User: The target is RNA polymerase sigma-70 factor from Prevotellaceae.

Target sequence: MENLINFDDSDLLSLLKEGNMEAFNTLFKKYYQPLCAYAHRYVGHEDLEEIVQDLFLWLWNNHDDLDIHTSLSSYLFRATHARCLNKIAKNEVKQRIETIYWKNYTGNDTIEYYQIEELTNRIHEAINRLPESYREAFVMHRFNDKSYKEIAESLNVSTKTIDYRIQKALKQLREDLKDYLPLITFLLV

Starting binder: MSEEFLLAYLKLQSLIEFYKNADQLYRRKSGNKSKEEFKKEFKEKAKKVKTIEELEELKEEYFN

Predicted complex (target, then binder):
């Protein structure tokens, strides 16, 4: 593996956009372990490796169409963060629905496992349909136990902005999932 | 370079090669799977690989 470690990120990104495999490999070597260490704060060992590898696979598959307006470092850490939050949200929705099923199971229960999986998918899809900024604030607050102040600091915005984003997320989720409102109150609030 | 990093690097290179050749590889493999299921199957198996030997066995299964 040839190493261009003394090239700055701007040079490496320019080479990557041209399809340069050595630049891609150098970026992977530079960022793989730092991104995994970052992801470790959010997800387990198997998930963090997949998330970081999937990010780099995506980067390679889209190298000629990259639209990066920040430093490459900021882009990679923000992309990793977003992928971790998506994994957290998916796992938490599934866990909460399974808890409801288990809590209500009597042996003669008419709720079946395929209904749990379908409901999990519907809720996760509704969360994914949120605009990215609304979804990010919502998932951090409801599924990652962050206060409005912690989220605002993390995203470098005001707490008033976070309140707005969460209220908009809740409004859209209530409409998208209106047939499940009692369940939504328990799962999401 | 640690063995863990080397495995991660080799997995990524295997995924890149697989997707580059996926149409050709799909046409050679017998089965009832769609092309999308074929791609997902390889990726899921590659995710579970724990050693370089396991990776080589997976590559033998799909690239030949």
């Amino acid at each position: 593996m040839e190493n261009l470690i003394n090239f700055d990120d701007s040079d490496l990104l320019s080479l990557l956009k041209e399809g340069n495999m050595e630049a891609f490999n150098t970026l992977f070597k530079k960022y793989y372990q730092p991104l995994c260490a970052y992801a470790h704060r959010y997800v387990g060992h198997e998930d963090l490796e997949e998330i970081v590898q999937d990010l780099f696979l995506w980067l390679w598959n889209n190298h000629d169409d990259l639209d990066i307006h920040t430093s490459l470092s900021s882009y990679l850490f923000r992309a990793t963060h977003a992928r971790c939050l998506n994994k957290i949200a998916k796992n938490e929705v599934k866990q909460r629905i399974e808890t409801i099923y288990w809590k209500n199971y009597t042996g003669n229960d008419t709720i079946e496992y395929y209904q749990i999986e379908e409901l999990t998918n519907r809720i996760h899809e509704a969360i994914n349909r949120l605009p990215e900024s609304y979804r990010e604030a919502f998932v951090m607050h409801r599924f990652n136990d962050k206060s409005y102040k912690e989220i605002a600091e993390s995203l470098n915005v005001s707490t008033k902005t976070i309140d707005y984003r969460i209220q908009k997320a809740l409004k859209q989720l209530r409409e998208d999932l209106k047939d499940y409102l009692p369940l939504i109150t328990f799962l999401l609030v | 370079m640690s063995e863990e990093f080397l495995l991660a690097y080799l997995k990524l290179q295997s995924l890149i090669e697989f997707y580059k050749n996926a149409d050709q590889l799909y046409r050679r493999k017998s089965g009832n799977k769609s092309k999308e299921e074929f791609k997902k199957e390889f990726k899921e198996k590659a995710k579970k690989v724990k050693t370089i030997e396991e990776l080589e066995e997976l590559k033998e299964e799909y690239f030949n």

Expert: All the structures and binding effects discussed here are predicted by computation, and none is measured.

User: The first round makes Y9M/Q13E in the binder. What happens?

Expert: Both residues sit in helix 1 and hydrogen-bond to target N25, and Y9 also lies against target M1, N25 and F28. The variant ranks worse. M9 meets target F28 and K29, but E13 only grazes target N25, and binder K11 loses its packing with target Q53. Losing both hydrogen bonds is a plausible cause.

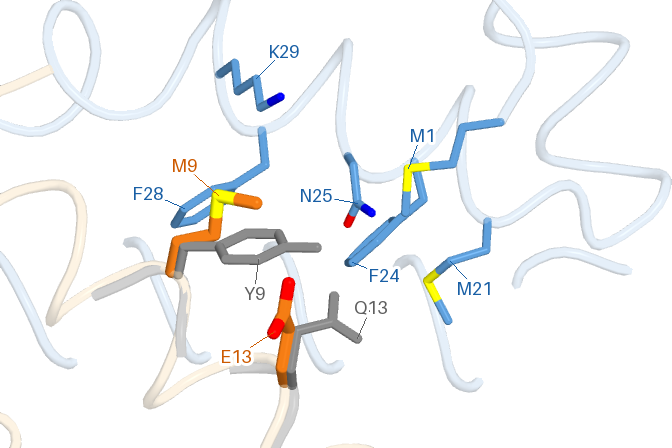
Y9M/Q13E near target N25, F28 and K29, with old side chains gray, new ones orange and target residues blue. Only one of the repeated predictions is pictured each time, with dashes for its possible hydrogen bonds; the text follows the consensus of the predictions, so the two can differ.

User: What about F5E/Q13H?

Expert: F5, in helix 1, rests on target F28, K29 and Y32, while Q13 bonds to target N25. Predicted affinity increases, and this becomes the working design. E5 retains only target Y32, whereas H13 keeps the hydrogen bond and adds packing against target M21. Binder M1 gains target K29, and K11 loosens from target Q53. Histidine may help by combining a ring with a polar group, though neither change is tested alone.

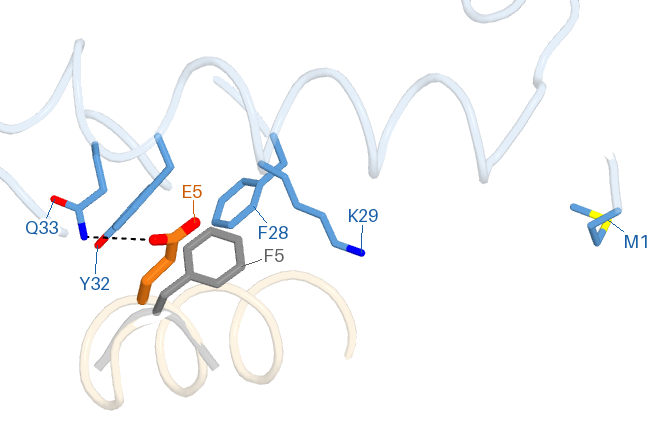
F5E beside target F28, K29 and Y32.

User: How does E5T/L12F fare?

Expert: E5 touches target Y32, and L12, in the middle of helix 1, nestles among target F24, F28, F56 and L57. This ranks far lower, with no reliable placement of the binder. Phenylalanine may be too bulky for that hydrophobic pocket, but E5T could contribute.

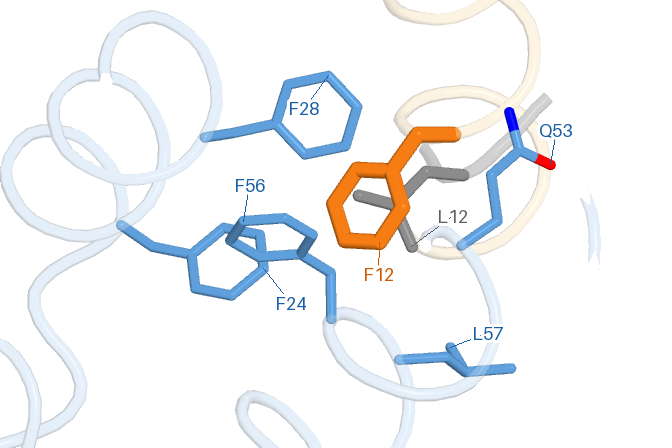
L12F among target F24, F28, F56 and L57.

User: And M1A/Y19S/K47P?

Expert: The binder's terminal M1 contacts target K29, Y19 in helix 1 covers target L57, and K47 in helix 2 leans on target E50. The modelled interface deteriorates. A1 and S19 make no lasting contact, P47 just brushes target E50 and Q53, and binder K43 loses its salt bridge to target D54. Smaller side chains probably sacrifice packing, and proline may distort helix 2.

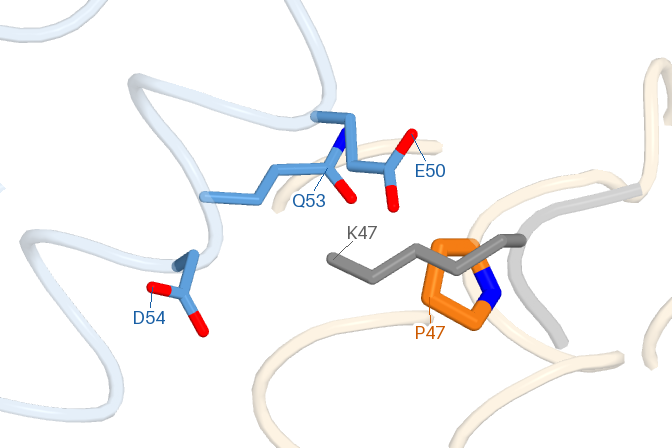
K47P opposite target E50, Q53 and D54.

User: What does M1Q/E4Y/L12F do?

Expert: M1 touches target K29, E4 in helix 1 sits near the similarly negative target E49, and L12 fills the pocket. The variant comes out far behind in the prediction, without a dependable binding position. Seeing this again with different companions casts suspicion on L12F.

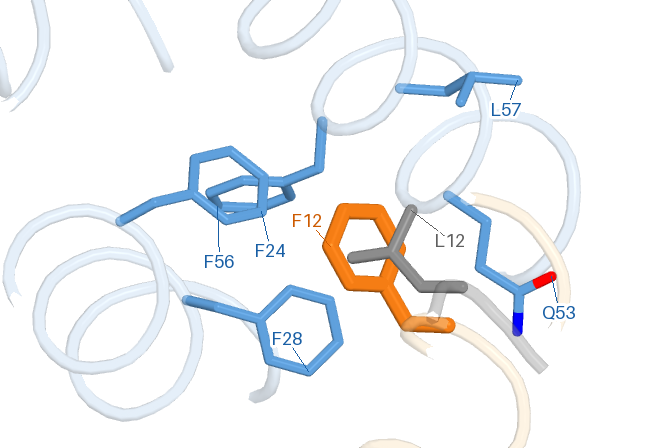
L12F with target F24, F28, Q53, F56 and L57.

User: Next is K11L/I16P. How does it compare?

Expert: In helix 1, K11 hardly reaches target Q53, while I16 presses against target F24 and W60. Predicted affinity decreases sharply, and the complex is too uncertain to read contacts from. Proline lacks the backbone amide hydrogen that a helix needs, so it probably disrupts the main binding helix, although K11L is not cleared.

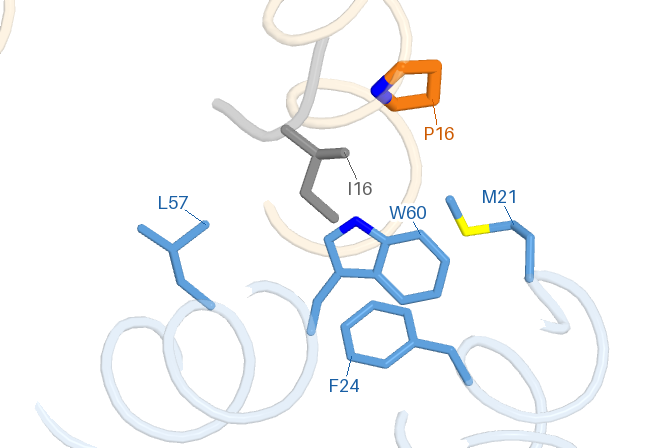
I16P laid onto the earlier design's pose, near target F24 and W60.

User: What follows from E4D/L12F/Y19F?

Expert: E4 neighbours target E49, L12 occupies the pocket, and Y19 contacts target L57. This ranks far worse, and the binder finds no convincing position. Each variant containing L12F has behaved this way, which suggests overcrowding, even though that change never appears alone.

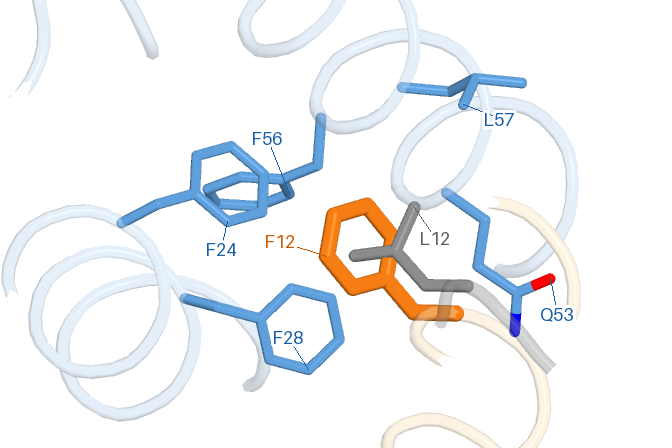
L12F and the surrounding target residues F24, F28, F56 and L57.

User: What follows from Y9F/S30G/K47Y?

Expert: Y9 lies against target N25 and F28, hydrogen-bonding to the former. S30 is a loop residue with no stable target contact, and K47 rests on target E50. The variant ranks higher and becomes the working design. F9 keeps the packing without the hydrogen bond, and G30 stays out of contact. Y47 spreads across target E50, Q53 and D54, hydrogen-bonding to both the side chain and backbone of that aspartate. This broader contact is the likeliest explanation, but the three changes are not separated.

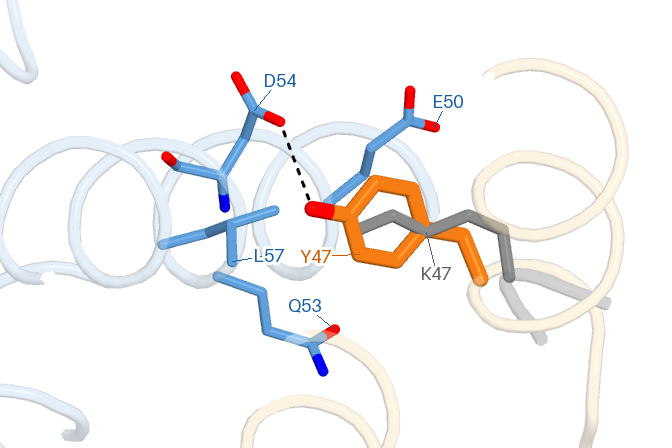
K47Y beside target E50, Q53 and D54.

User: How about M1T/A8V/L15H?

Expert: M1 now has no regular partner. In helix 1, A8 sits against target Y32 and Q53, and L15 against target L57. Predicted affinity decreases. T1 skims target Q33, V8 adds target F28, and H15 still meets target L57. Binder E5 and I16 gain packing, but E4 loses a hydrogen bond that the working design makes to target H45. Valine may nudge the helix aside, or histidine may be too polar for its leucine partner.

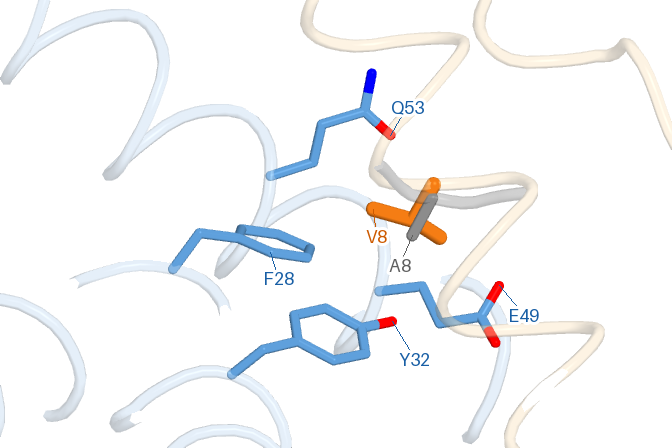
A8V near target F28, Y32 and Q53.

User: What is the effect of E4R/N21R?

Expert: E4 bonds to target H45 close to the negative target E49, while N21 in helix 1 has no steady partner. The ranking is about the same, so the working design stays. R4 forms a salt bridge with target E49, and R21 remains uninvolved. The better charge pairing may simply offset the lost hydrogen bond.

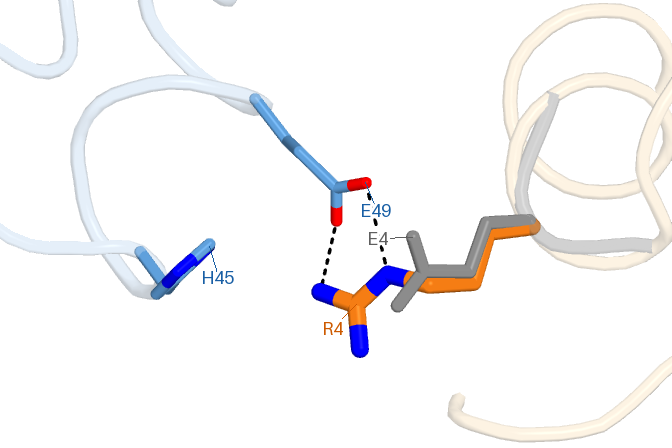
E4R beside target H45 and E49.

User: And with a further change, as E4R/L15I/N21R?

Expert: E4 and N21 start as before, and L15 touches target L57. Again the prediction is about level, and nothing carries forward. This time R4 both bridges to target E49 and packs and hydrogen-bonds with target H45. I15 keeps target L57, which binder K43 also reaches. Isoleucine seems tolerated, but the contacts do not explain why these additions bring no gain.

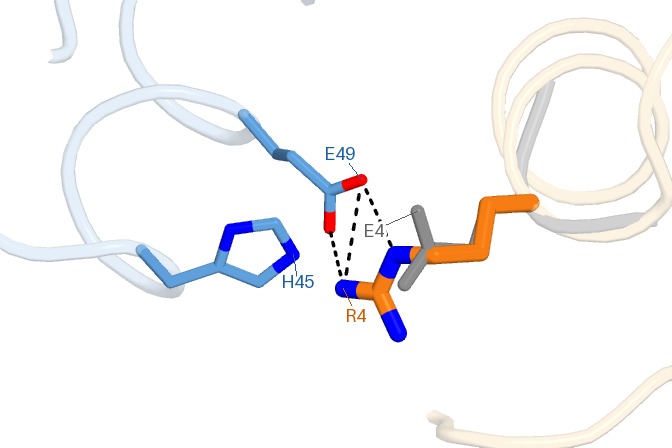
E4R with target H45 and E49.

User: Where does S2G/E4K/K11R land?

Expert: S2, ahead of helix 1, grazes target Q33, E4 bonds to target H45, and K11 lightly touches target Q53. It roughly ties with the working design, which is retained. G2 loses contact, K4 only skims target H45 and E49, and R11 hydrogen-bonds to target Q53. One polar contact may be replacing another.

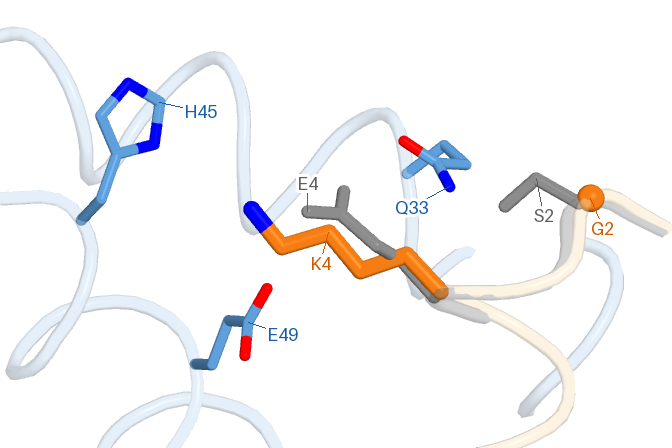
S2G/E4K near target Q33, H45 and E49.

User: What happens with E4D/L15F?

Expert: E4 holds its hydrogen bond to target H45, and L15 lies on target L57. The modelled interface deteriorates greatly. The shorter D4 loses that bond yet stays near the negative target E49. F15 contacts target L57, but binder Y19 no longer does. Uncompensated repulsion and crowding by the new ring could both contribute.

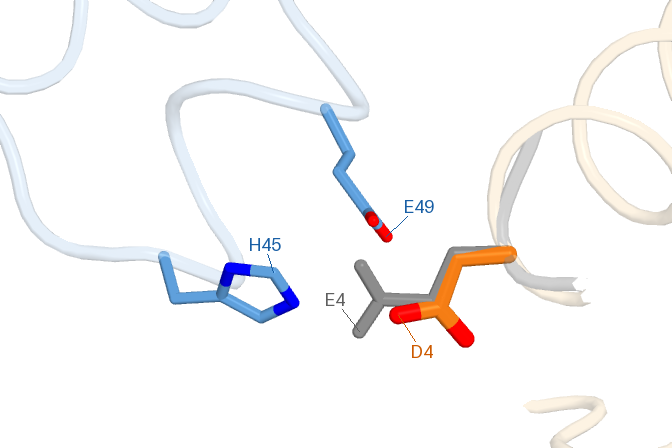
E4D next to target H45 and E49.

User: How does S2Q/L12I compare?

Expert: S2 brushes target Q33, and L12 contacts target F24, F28, F56 and L57. Predicted affinity is essentially unchanged, and the working design stands. Q2 behaves much like serine, while I12 keeps target F24 and F28 but trades the other two for target Q53. Binder E5 and I16 gain packing, as E4 loses its bond to target H45 and Y47 its packing with target Q53. The pocket appears to accept another aliphatic side chain of leucine's size.

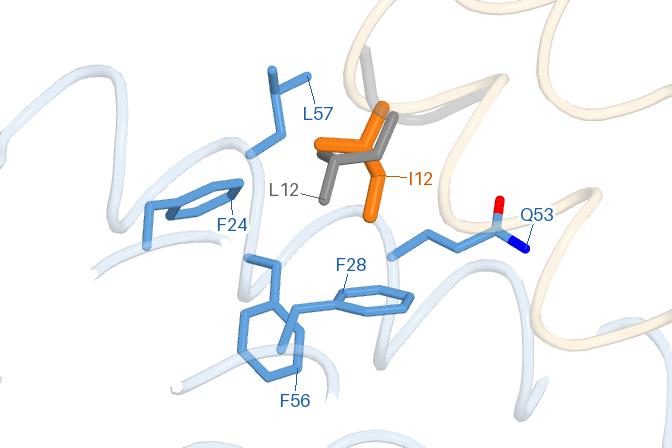
L12I among target F24, F28, Q53, F56 and L57.

User: What about L12E/L15K/K43V?

Expert: L12 sits in the pocket, L15 covers target L57, and K43 in helix 2 pairs with target D54. The variant ranks far lower, with no trustworthy bound arrangement. Putting charges against a hydrophobic surface is probably costly because they must shed water, and valine cannot replace the salt bridge.

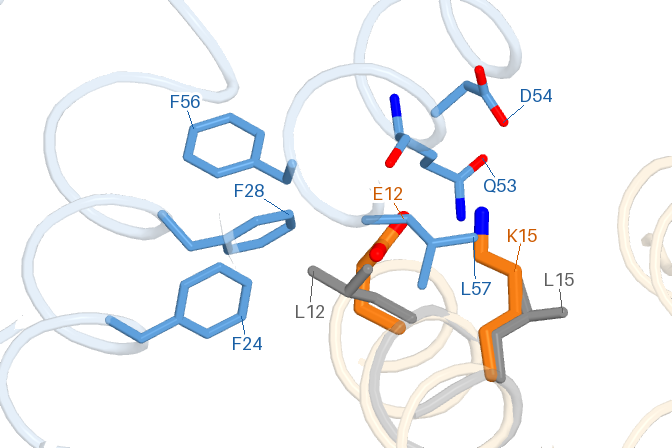
L12E/L15K laid onto the earlier design's pose, near target F24, F28, F56 and L57.

User: And E5Q/L15Q?

Expert: E5 rests on target Y32 and hydrogen-bonds to target Q33, while L15 meets target L57. This comes out behind in the prediction. Q5 keeps target Y32 but bonds to the backbone of target K29 instead. Q15 still touches target L57, though a polar amide probably suits it less well. Either change could be responsible.

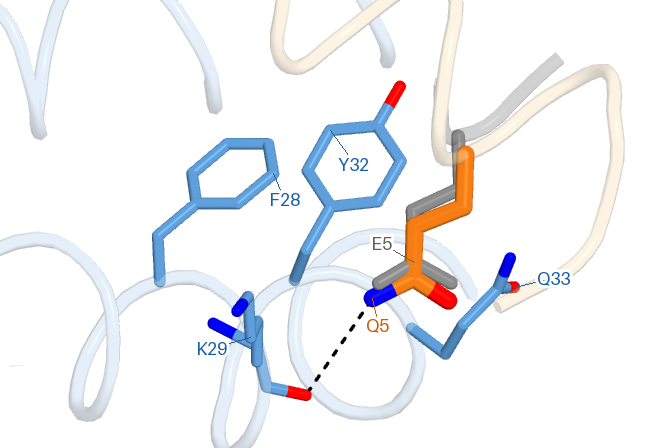
E5Q beside target K29, Y32 and Q33.

User: What does E4F/L12G/K50I give?

Expert: E4 bonds to target H45, L12 fills the pocket, and the loop residue K50 scarcely reaches target E46. Predicted affinity decreases steeply, and the binder cannot be placed with confidence. Glycine would leave the pocket empty and loosen the helix, making it the main suspect among the three.

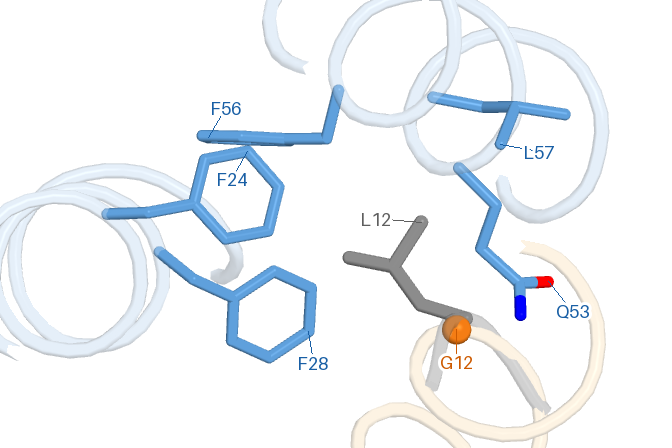
L12G laid onto the earlier design's pose, among target F24, F28, F56 and L57.

User: Which design ranks best overall, and what does this target want?

Expert: The best carries F5E/Q13H from round two and Y9F/S30G/K47Y from round eight. It ranks far better than the start, with a confidently predicted interface.

Final binder: MSEEELLAFLKLHSLIEFYKNADQLYRRKGGNKSKEEFKKEFKEKAYKVKTIEELEELKEEYFN

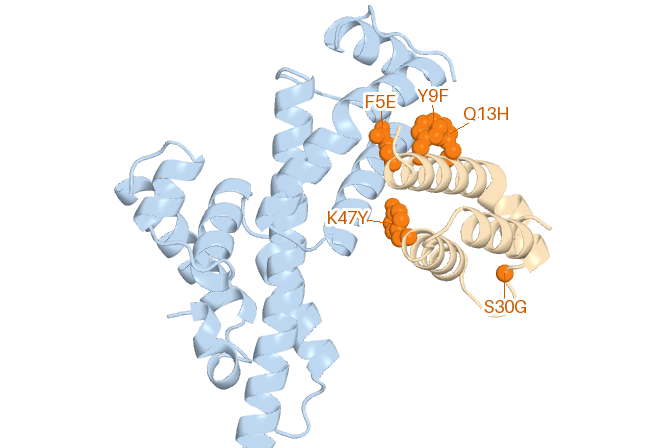
The whole final complex, with the target pale blue, the binder pale orange and side chains that differ from the start as orange spheres.

The predictions favor an unbroken helix 1 with a hydrophobic face. At its centre, binder position 12 takes leucine or isoleucine against target F24 and F28. Around it, the best design keeps a small A8 against target Y32, an aromatic F9 against target F28, and I16 against target F24 and W60. Leucine or isoleucine at binder position 15 joins Y19 in covering target L57.

Around that core, the predictions favor side chains that both pack and hydrogen-bond: H13 at target M21 and N25, E5 at target Y32 and Q33, and Y47 at target D54, which also pairs with binder K43. Binder position 4 accepts glutamate, arginine or lysine without a clear preference.

The variants to avoid are those with an aromatic ring, a charge or glycine at binder position 12, a polar or aromatic residue at 15, or proline in either helix. Since every round combines changes, these preferences for individual positions remain inferences.